The target is a VOC domain-containing protein from Pseudomonadota.

Target sequence: MSAPARAFAPTRLQNVYLVAEQPAALHAFYSEALGLSLKFADGERWYQYGVGGGNVSLACREEAAPATSGAVMVFEVADFDGAAERIAAAGGQVLGLRDMGPHGAVLSLRDPEGHVVQLFRRSPPADAKARS

Starting binder sequence: MPLIVTAKKLSDDQFRFSVSRGDRELSVLVVRDGDDIWVRLRETNNKGITPMQAFYPADEFDGFDEDAMEELAESVAEWFLEENR

Predicted complex (target, then binder):
């Protein structure tokens, strides 16, 4: 129903992650003290938990969006057409776009109060690219 | 210069691929999580390059098997290496 006039409208809350200065210690807090259930880990660089169908994660500094100091919401979007202009007009700041071609793209931004947010476009459906 | 790939199955839902080309060395973690395939890639011997993360509909693949996921890991690695030449 919603018109695709805004390709960057979120379609899913893909993840929420915290930047962890001491990832293993913080993982122990969330898993042992709070009882979150780990889905997977990538060494001490990333811990991802499942909570009620959603994802909550811990990221080491190197894995996190630039300039973040807290939690990062990651929203899945269809594309980024018009996003930079709309964000800037509304008082936000685009921090960067990493275009990964057939593997998707991530746009990092800061909202008007300085919270870092990421919009993520995943890989296009196979039928859209299935030319052989 | 060809990619050199070795695989390690971490679980029924996780593979890690060590991918190299010359002196470039990458770690590619591939995870099945419900309807998504997650790919996390970093260069292990170069701290100046931002790690990469990607997501794919799981139904693009006939299953979560090593050969299919290795092909995916190689595709992601190739893009990453070209992006950061």
């Amino acid at each position: 129903m919603s018109a695709p006039a805004r390709a960057f409208a979120p379609t899913r809350l893909q993840n929420v992650y915290l930047v962890a200065e001491q990832p293993a210690a913080l993982h122990a807090f969330y898993s042992e003290a709070l009882g979150l259930s780990l889905k997977f880990a990538d060494g001490e660089r990333w811990y991802q938990y499942g909570v009620g169908g959603g994802n909550v994660s811990l990221a080491c500094r190197e894995e996190a969006a630039p300039a973040t100091s807290g939690a990062v919401m990651v929203f899945e979007v269809a594309d980024f057409d018009g996003a930079a202009e709309r964000i800037a007009a509304a008082g936000g700041q685009v921090l960067g776009l990493r275009d990964m071609g057939p593997h998707g793209a991530v746009l990092s931004l800061r909202d008007p109060e300085g919270h870092v947010v990421q919009l993520f476009r995943r890989s296009p459906p196979a039928d859209a690219k299935a030319r052989s | 210069m060809p990619l050199i790939v070795t695989a390690k199955k971490l679980s029924d839902d996780q593979f890690r691929f060590s991918v190299s080309r010359g002196d470039r060395e990458l770690s590619v973690l591939v995870v099945r999580d419900g309807d998504d395939i997650w790919v996390r890639l970093r260069e292990t011997n170069n701290k100046g390059i931002t790690p990469m993360q990607a997501f794919y509909p799981a139904d693009e693949f006939d299953g979560f098997d090593e050969d299919a996921m290795e092909e995916l890991a190689e595709s992601v690695a190739e893009w990453f290496l070209e992006e950061n030449r």

Every structure and outcome here is computed rather than measured, with effects judged by comparing predicted interfaces.

The first mutant, Leu29Asp, ranks worse than the starting design. Leu29, on the binder's third strand, rests against the target's Phe40 and Asp42. Aspartate gives up that packing and brings a negative charge close to the same Asp42, so repulsion probably adds to the cost of losing a hydrophobic contact.

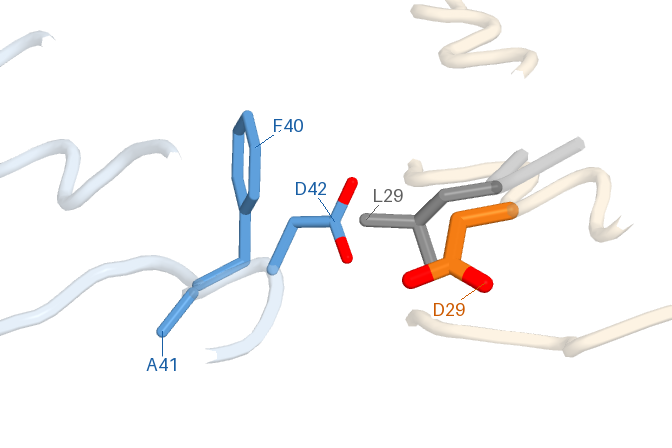
Leu29Asp beside the target's Phe40, Ala41 and Asp42, with the old side chain gray, the new one orange and target residues blue. Each close-up shows one of several predicted models, with close polar atoms joined by dashes; the description keeps to bonds found in a majority of the models.

Gln14Arg + Arg16Leu + Tyr56Asp ranks worse than the parent, which is still the starting design. Binder position 14 only grazes the target either way, but Leu16 cannot keep the arginine's salt bridge to the target's Asp42. Asp56 loses the tyrosine's hydrogen bond to the target's His103 and its packing on His103 and Ser123. The binder also shifts its pose, and no single substitution can be blamed.

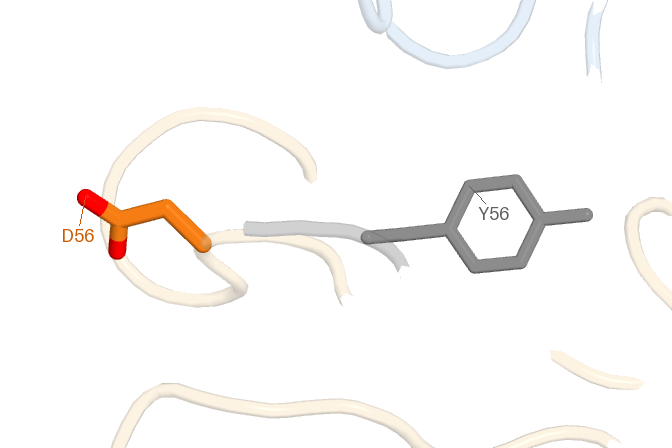
Tyr56Asp, with the old binder laid onto the new pose and no target residue near enough to draw.

With Arg42Tyr, the design ranks better and becomes the new parent. The binder's Arg42, on the fourth strand, lies against the target's Arg45, putting two positive charges together. Tyrosine keeps the packing without the charge, and an aromatic ring is a good partner for arginine's flat guanidinium group. That may outweigh the loss of a nearby salt bridge between binder Arg40 and target Asp42.

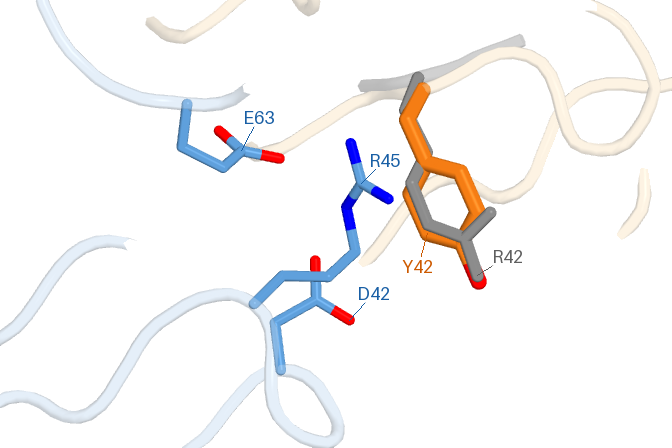
Arg42Tyr among the target's Asp42, Arg45 and Glu63.

Trp38Phe leaves the ranking about the same and is not kept. On the same binder strand, the tryptophan packs against the target's Gln14 and Gln48, whereas the smaller ring leans on the target's Phe40. One set of contacts appears to make up for the other.

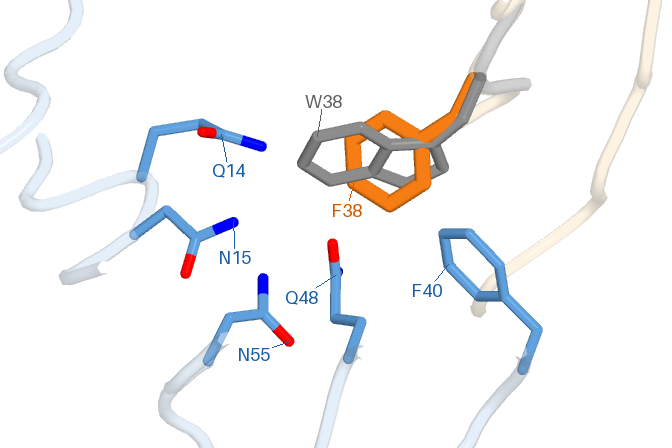
Trp38Phe with the target's Gln14, Asn15, Phe40, Gln48 and Asn55.

The mutant Ile49Ser + Pro57Asp + Val76Ala ranks better, and all three substitutions pass into the parent. Binder loop position 49 had little contact to lose. Asp57 only brushes the target's Arg122, where proline packed, although its charge suits that neighbour. In the binder's helix, Ala76 replaces valine's packing on the target's His103 with a backbone hydrogen bond. The binder's Tyr56 and Trp79 also gain hydrogen bonds, but the credit cannot be assigned to one substitution.

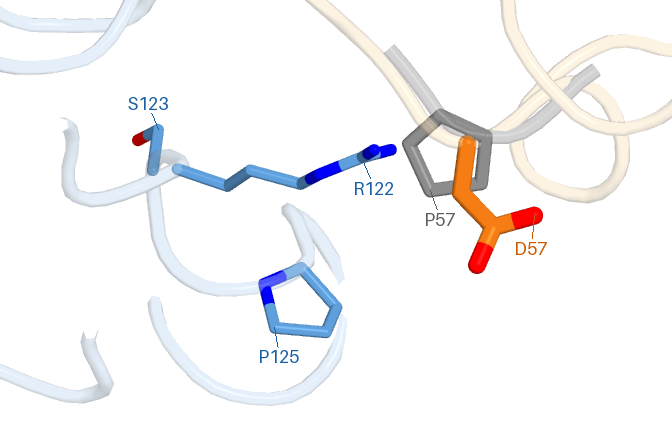
Pro57Asp near the target's Arg122, Ser123 and Pro125.

Reversing a charge with Glu83Arg gives a mutant that ranks worse. Glu83, near the end of the binder's helix, forms a salt bridge with the target's Arg98. Arginine cannot replace it and finds no steady partner, which suggests that an acidic side chain belongs here.

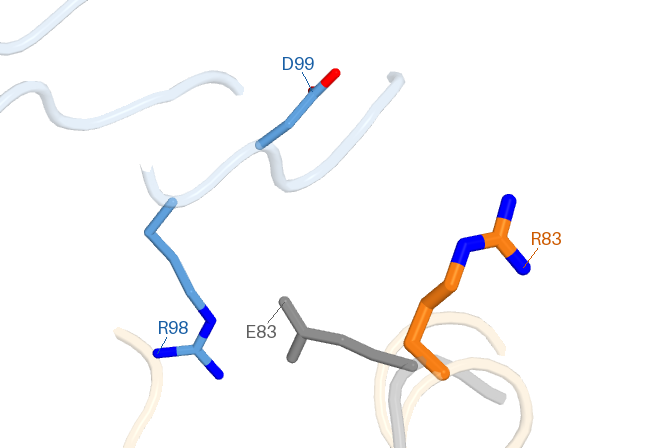
Glu83Arg opposite the target's Arg98 and Asp99.

Ala54Leu ranks level with the parent, so alanine stays. From the binder's fifth strand, leucine reaches the target's Met100 as well as the His103 that alanine already touches. However, the binder's Met52 and Trp79 lose their packing on that histidine, so the added bulk seems mainly to redistribute contacts.

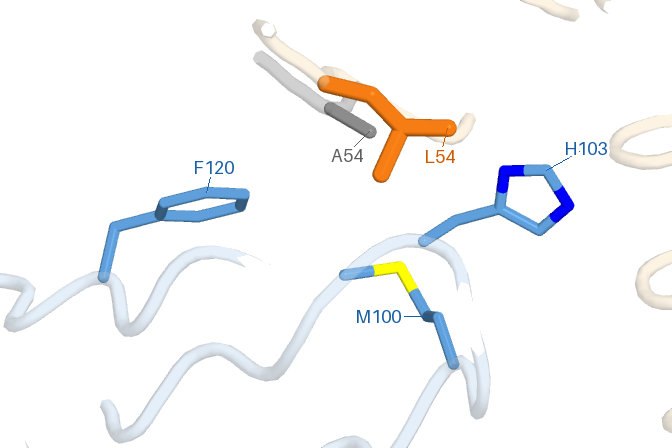
Ala54Leu next to the target's Met100, His103 and Phe120.

Tyr42Gly ranks far worse. With no side chain, the binder's position 42 no longer packs on the target's Arg45, and binder Leu29 also loses its contact with target Phe40. Glycine's flexibility may unsettle the strand as well. Simply being uncharged is evidently not enough here.

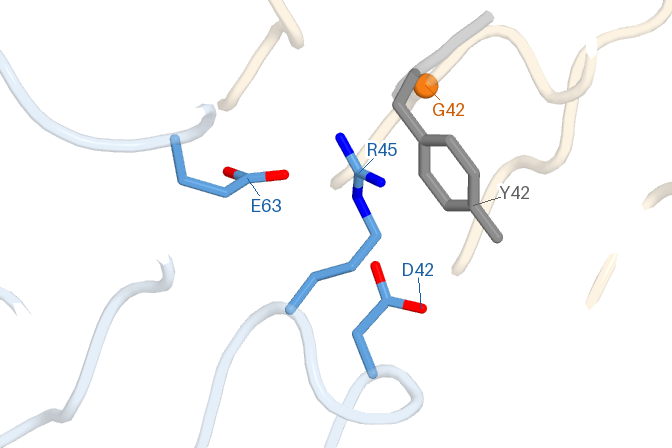
Tyr42Gly facing the target's Asp42, Arg45 and Glu63.

For Tyr42His, the ranking is essentially unchanged, and the parent keeps its tyrosine. Histidine still packs on the target's Arg45 and adds a hydrogen bond to it. The two side chains share a flat aromatic ring, which is plausibly what matters at this position.

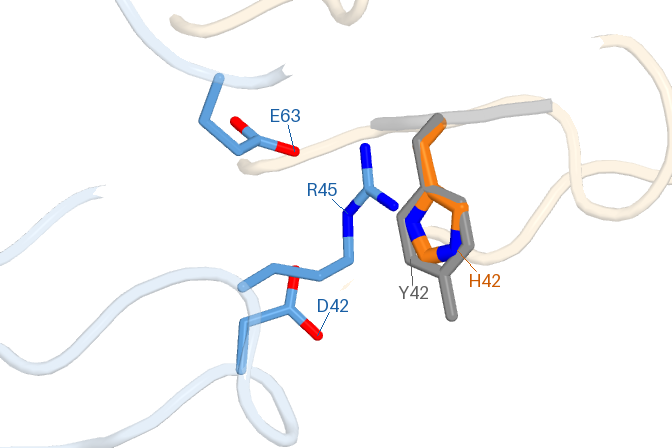
Tyr42His alongside the target's Asp42, Arg45 and Glu63.

The substitution Trp79Asp ranks far worse than the parent. Tryptophan extends from the binder's helix across the target's Met100, Gly101, Pro102 and His103, and hydrogen-bonds to the backbone of the target's Asp99. Aspartate reaches only His103. Its hydrogen bond there is apparently poor compensation for so much lost packing.

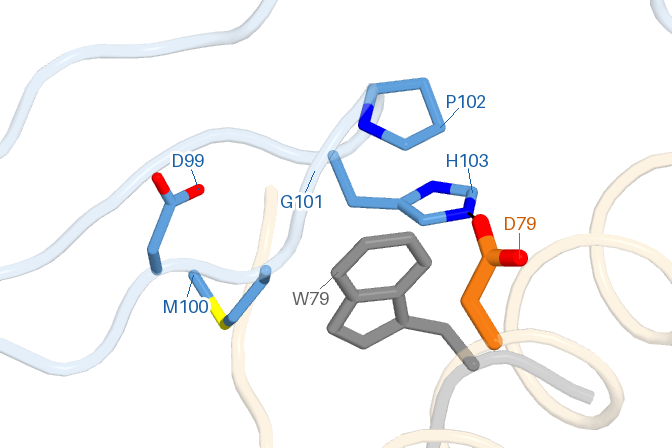
Trp79Asp against the target stretch from Asp99 to His103.

Phe55Val ranks better and is carried forward. The phenylalanine, on the binder's fifth strand, packs on the target's Gln14 and Phe120, while valine touches Arg122 instead. Binder Arg40 gains packing on target Asp42 but also approaches the like charge of target Arg45. These contacts do not clearly explain the gain, though valine's general preference for strands could contribute.

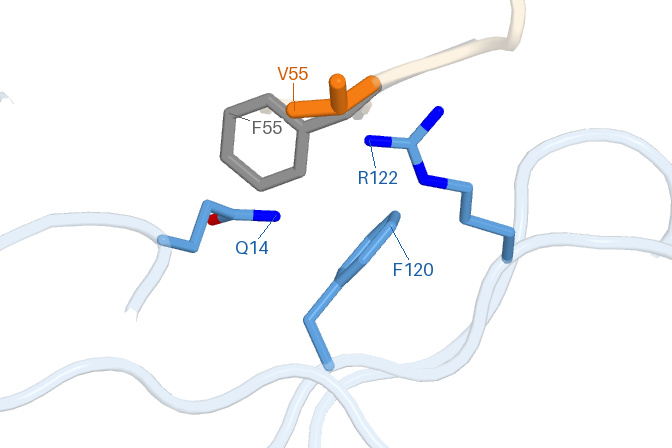
Phe55Val with the target's Gln14, Phe120 and Arg122.

Val31Tyr yields a design that ranks worse. Like the valine on the binder's third strand, tyrosine packs on the target's Phe40, and it adds packing and a hydrogen bond at the target's Lys39. Elsewhere, binder Gln53 loses contact with target Trp46. The larger ring may disturb how the sheet sits, but the contacts leave the cause uncertain.

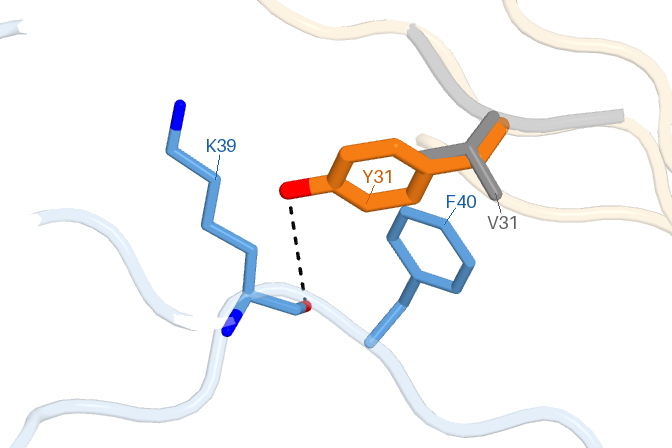
Val31Tyr beside the target's Lys39 and Phe40.

Together, Lys47Arg + Glu71Ala rank better, making this mutant the parent. In a binder loop, Arg47 forms a salt bridge with the target's Glu62, which lysine only skimmed. Ala71, in the helix, makes no steady contact, but the binder's Tyr56, Glu60 and Ser75 now engage the target's Arg131 through packing, a salt bridge and a hydrogen bond, respectively. Either substitution, or both, could be responsible.

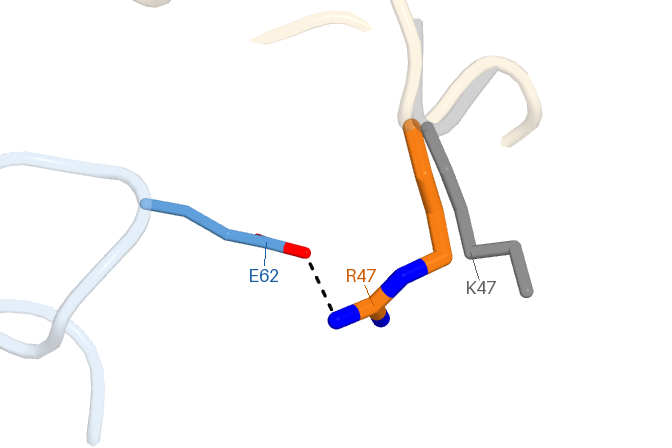
Lys47Arg and the target's Glu62.

Arg16Val + Tyr42Arg + Glu60Ala ranks far worse. Val16 and Ala60 forfeit salt bridges to the target's Asp42 and Arg131, respectively. The binder's Arg42 does pair with the target's Asp42, but it again puts positive charge against the target's Arg45. The bridge from binder Arg47 to target Glu62 also disappears, so several losses may be adding up.

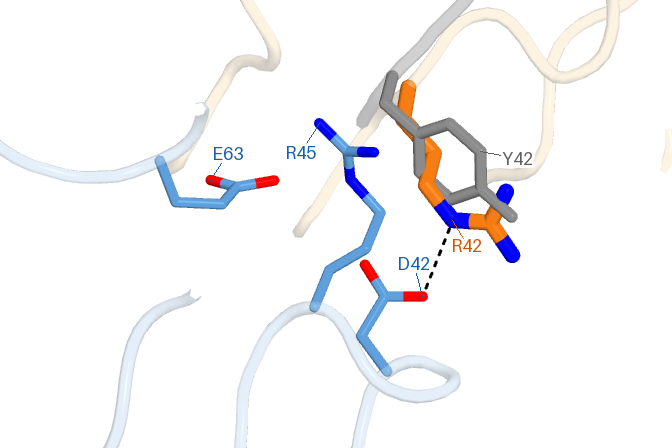
Tyr42Arg amid the target's Asp42, Arg45 and Glu63.

The combination Pro51Tyr + Val55Tyr + Trp79His ranks far worse than the parent. Both tyrosines add contacts: Tyr51 hydrogen-bonds to the target's Glu63 and Arg98, and Tyr55 packs on the target's Gln14, Glu76, Phe120 and Arg122. His79 keeps the target's Met100 and His103 but no longer packs on Asp99. Farther off, the binder's Leu29 and Arg40 both lose the target's Phe40. The new bulk may ease the sheet away, although the effects cannot be separated.

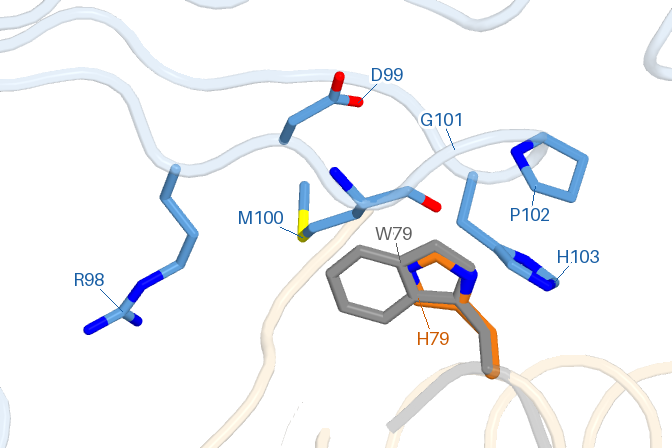
Trp79His along the target stretch from Arg98 to His103.

Tyr42Asp ranks far worse, even though aspartate packs on the target's Arg45 and forms a salt bridge with it. The target's Asp42 and Glu63 are also nearby and may make an acid unwelcome. As with glycine, binder Leu29 loses target Phe40. Across the variants at this position, a ring seems to count for more than an opposite charge.

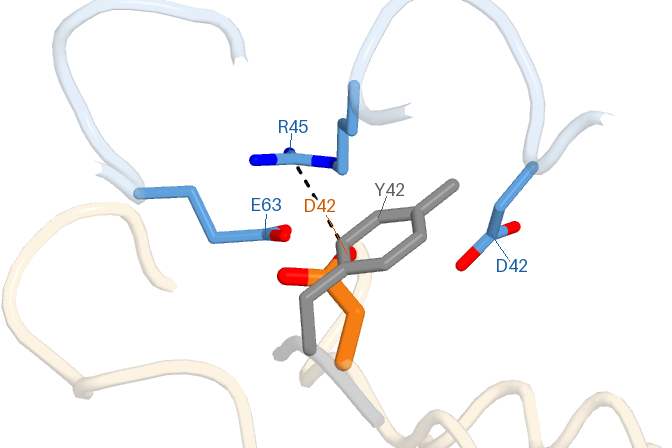
Tyr42Asp near the target's Asp42, Arg45 and Glu63.

Arg40Lys + Glu60Asp + Leu72Phe ranks worse, although the first two substitutions preserve charge. The binder's Arg40 packs on the target's Phe40 and Trp46 and bridges both Asp42 and Glu63; lysine retains only Trp46 and Glu63. The shorter Asp60 loses the target's Arg131, and Phe72 scarcely meets the target. Side-chain reach and shape probably matter, though no substitution is tested alone.

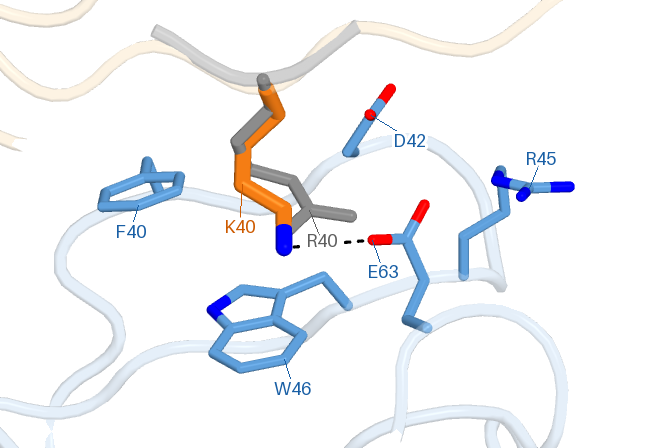
Arg40Lys with the target's Phe40, Asp42, Arg45, Trp46 and Glu63.

The best design overall carries Arg42Tyr + Lys47Arg + Ile49Ser + Phe55Val + Pro57Asp + Glu71Ala + Val76Ala. It ranks far better than the start, and its interface is predicted with confidence.

Final binder sequence: MPLIVTAKKLSDDQFRFSVSRGDRELSVLVVRDGDDIWVRLYETNNRGSTPMQAVYDADEFDGFDEDAMEALAESAAEWFLEENR

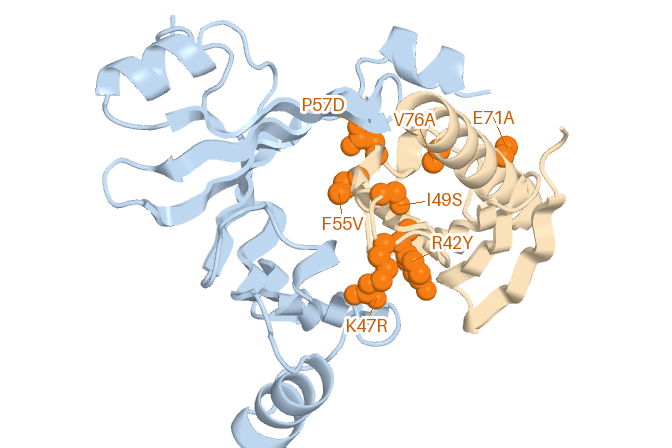
The whole final complex, with the target pale blue, the binder pale orange and side chains that differ from the start as orange spheres.

The predictions favor a binder that covers two regions of this target. In one, the target's Phe40 is met by modest hydrophobic side chains, binder Leu29 and Val31, while the target's Arg45 is best matched by a ring, tyrosine or histidine, at binder position 42. In the other, the target's Asp99 to His103 stretch is covered by the binder's large Trp79, with binder Tyr56 also holding His103.

Around these regions, the models favor complementary charges with enough reach. Binder arginines 16, 40 and 47 meet the target's Asp42, Glu62 and Glu63, while binder Asp57, Glu60 and Glu83 meet the target's Arg122, Arg131 and Arg98, respectively. Of these, only Glu83 is tested alone. Binder position 38 tolerates phenylalanine, 54 tolerates leucine, and 55 does better with valine than phenylalanine.

The predictions argue against aspartate at binder positions 29, 42 and 79, glycine or arginine at 42, arginine at 83 and tyrosine at 31. An extra hydrogen bond or salt bridge is no guarantee of a better rank, especially when established packing is lost with it.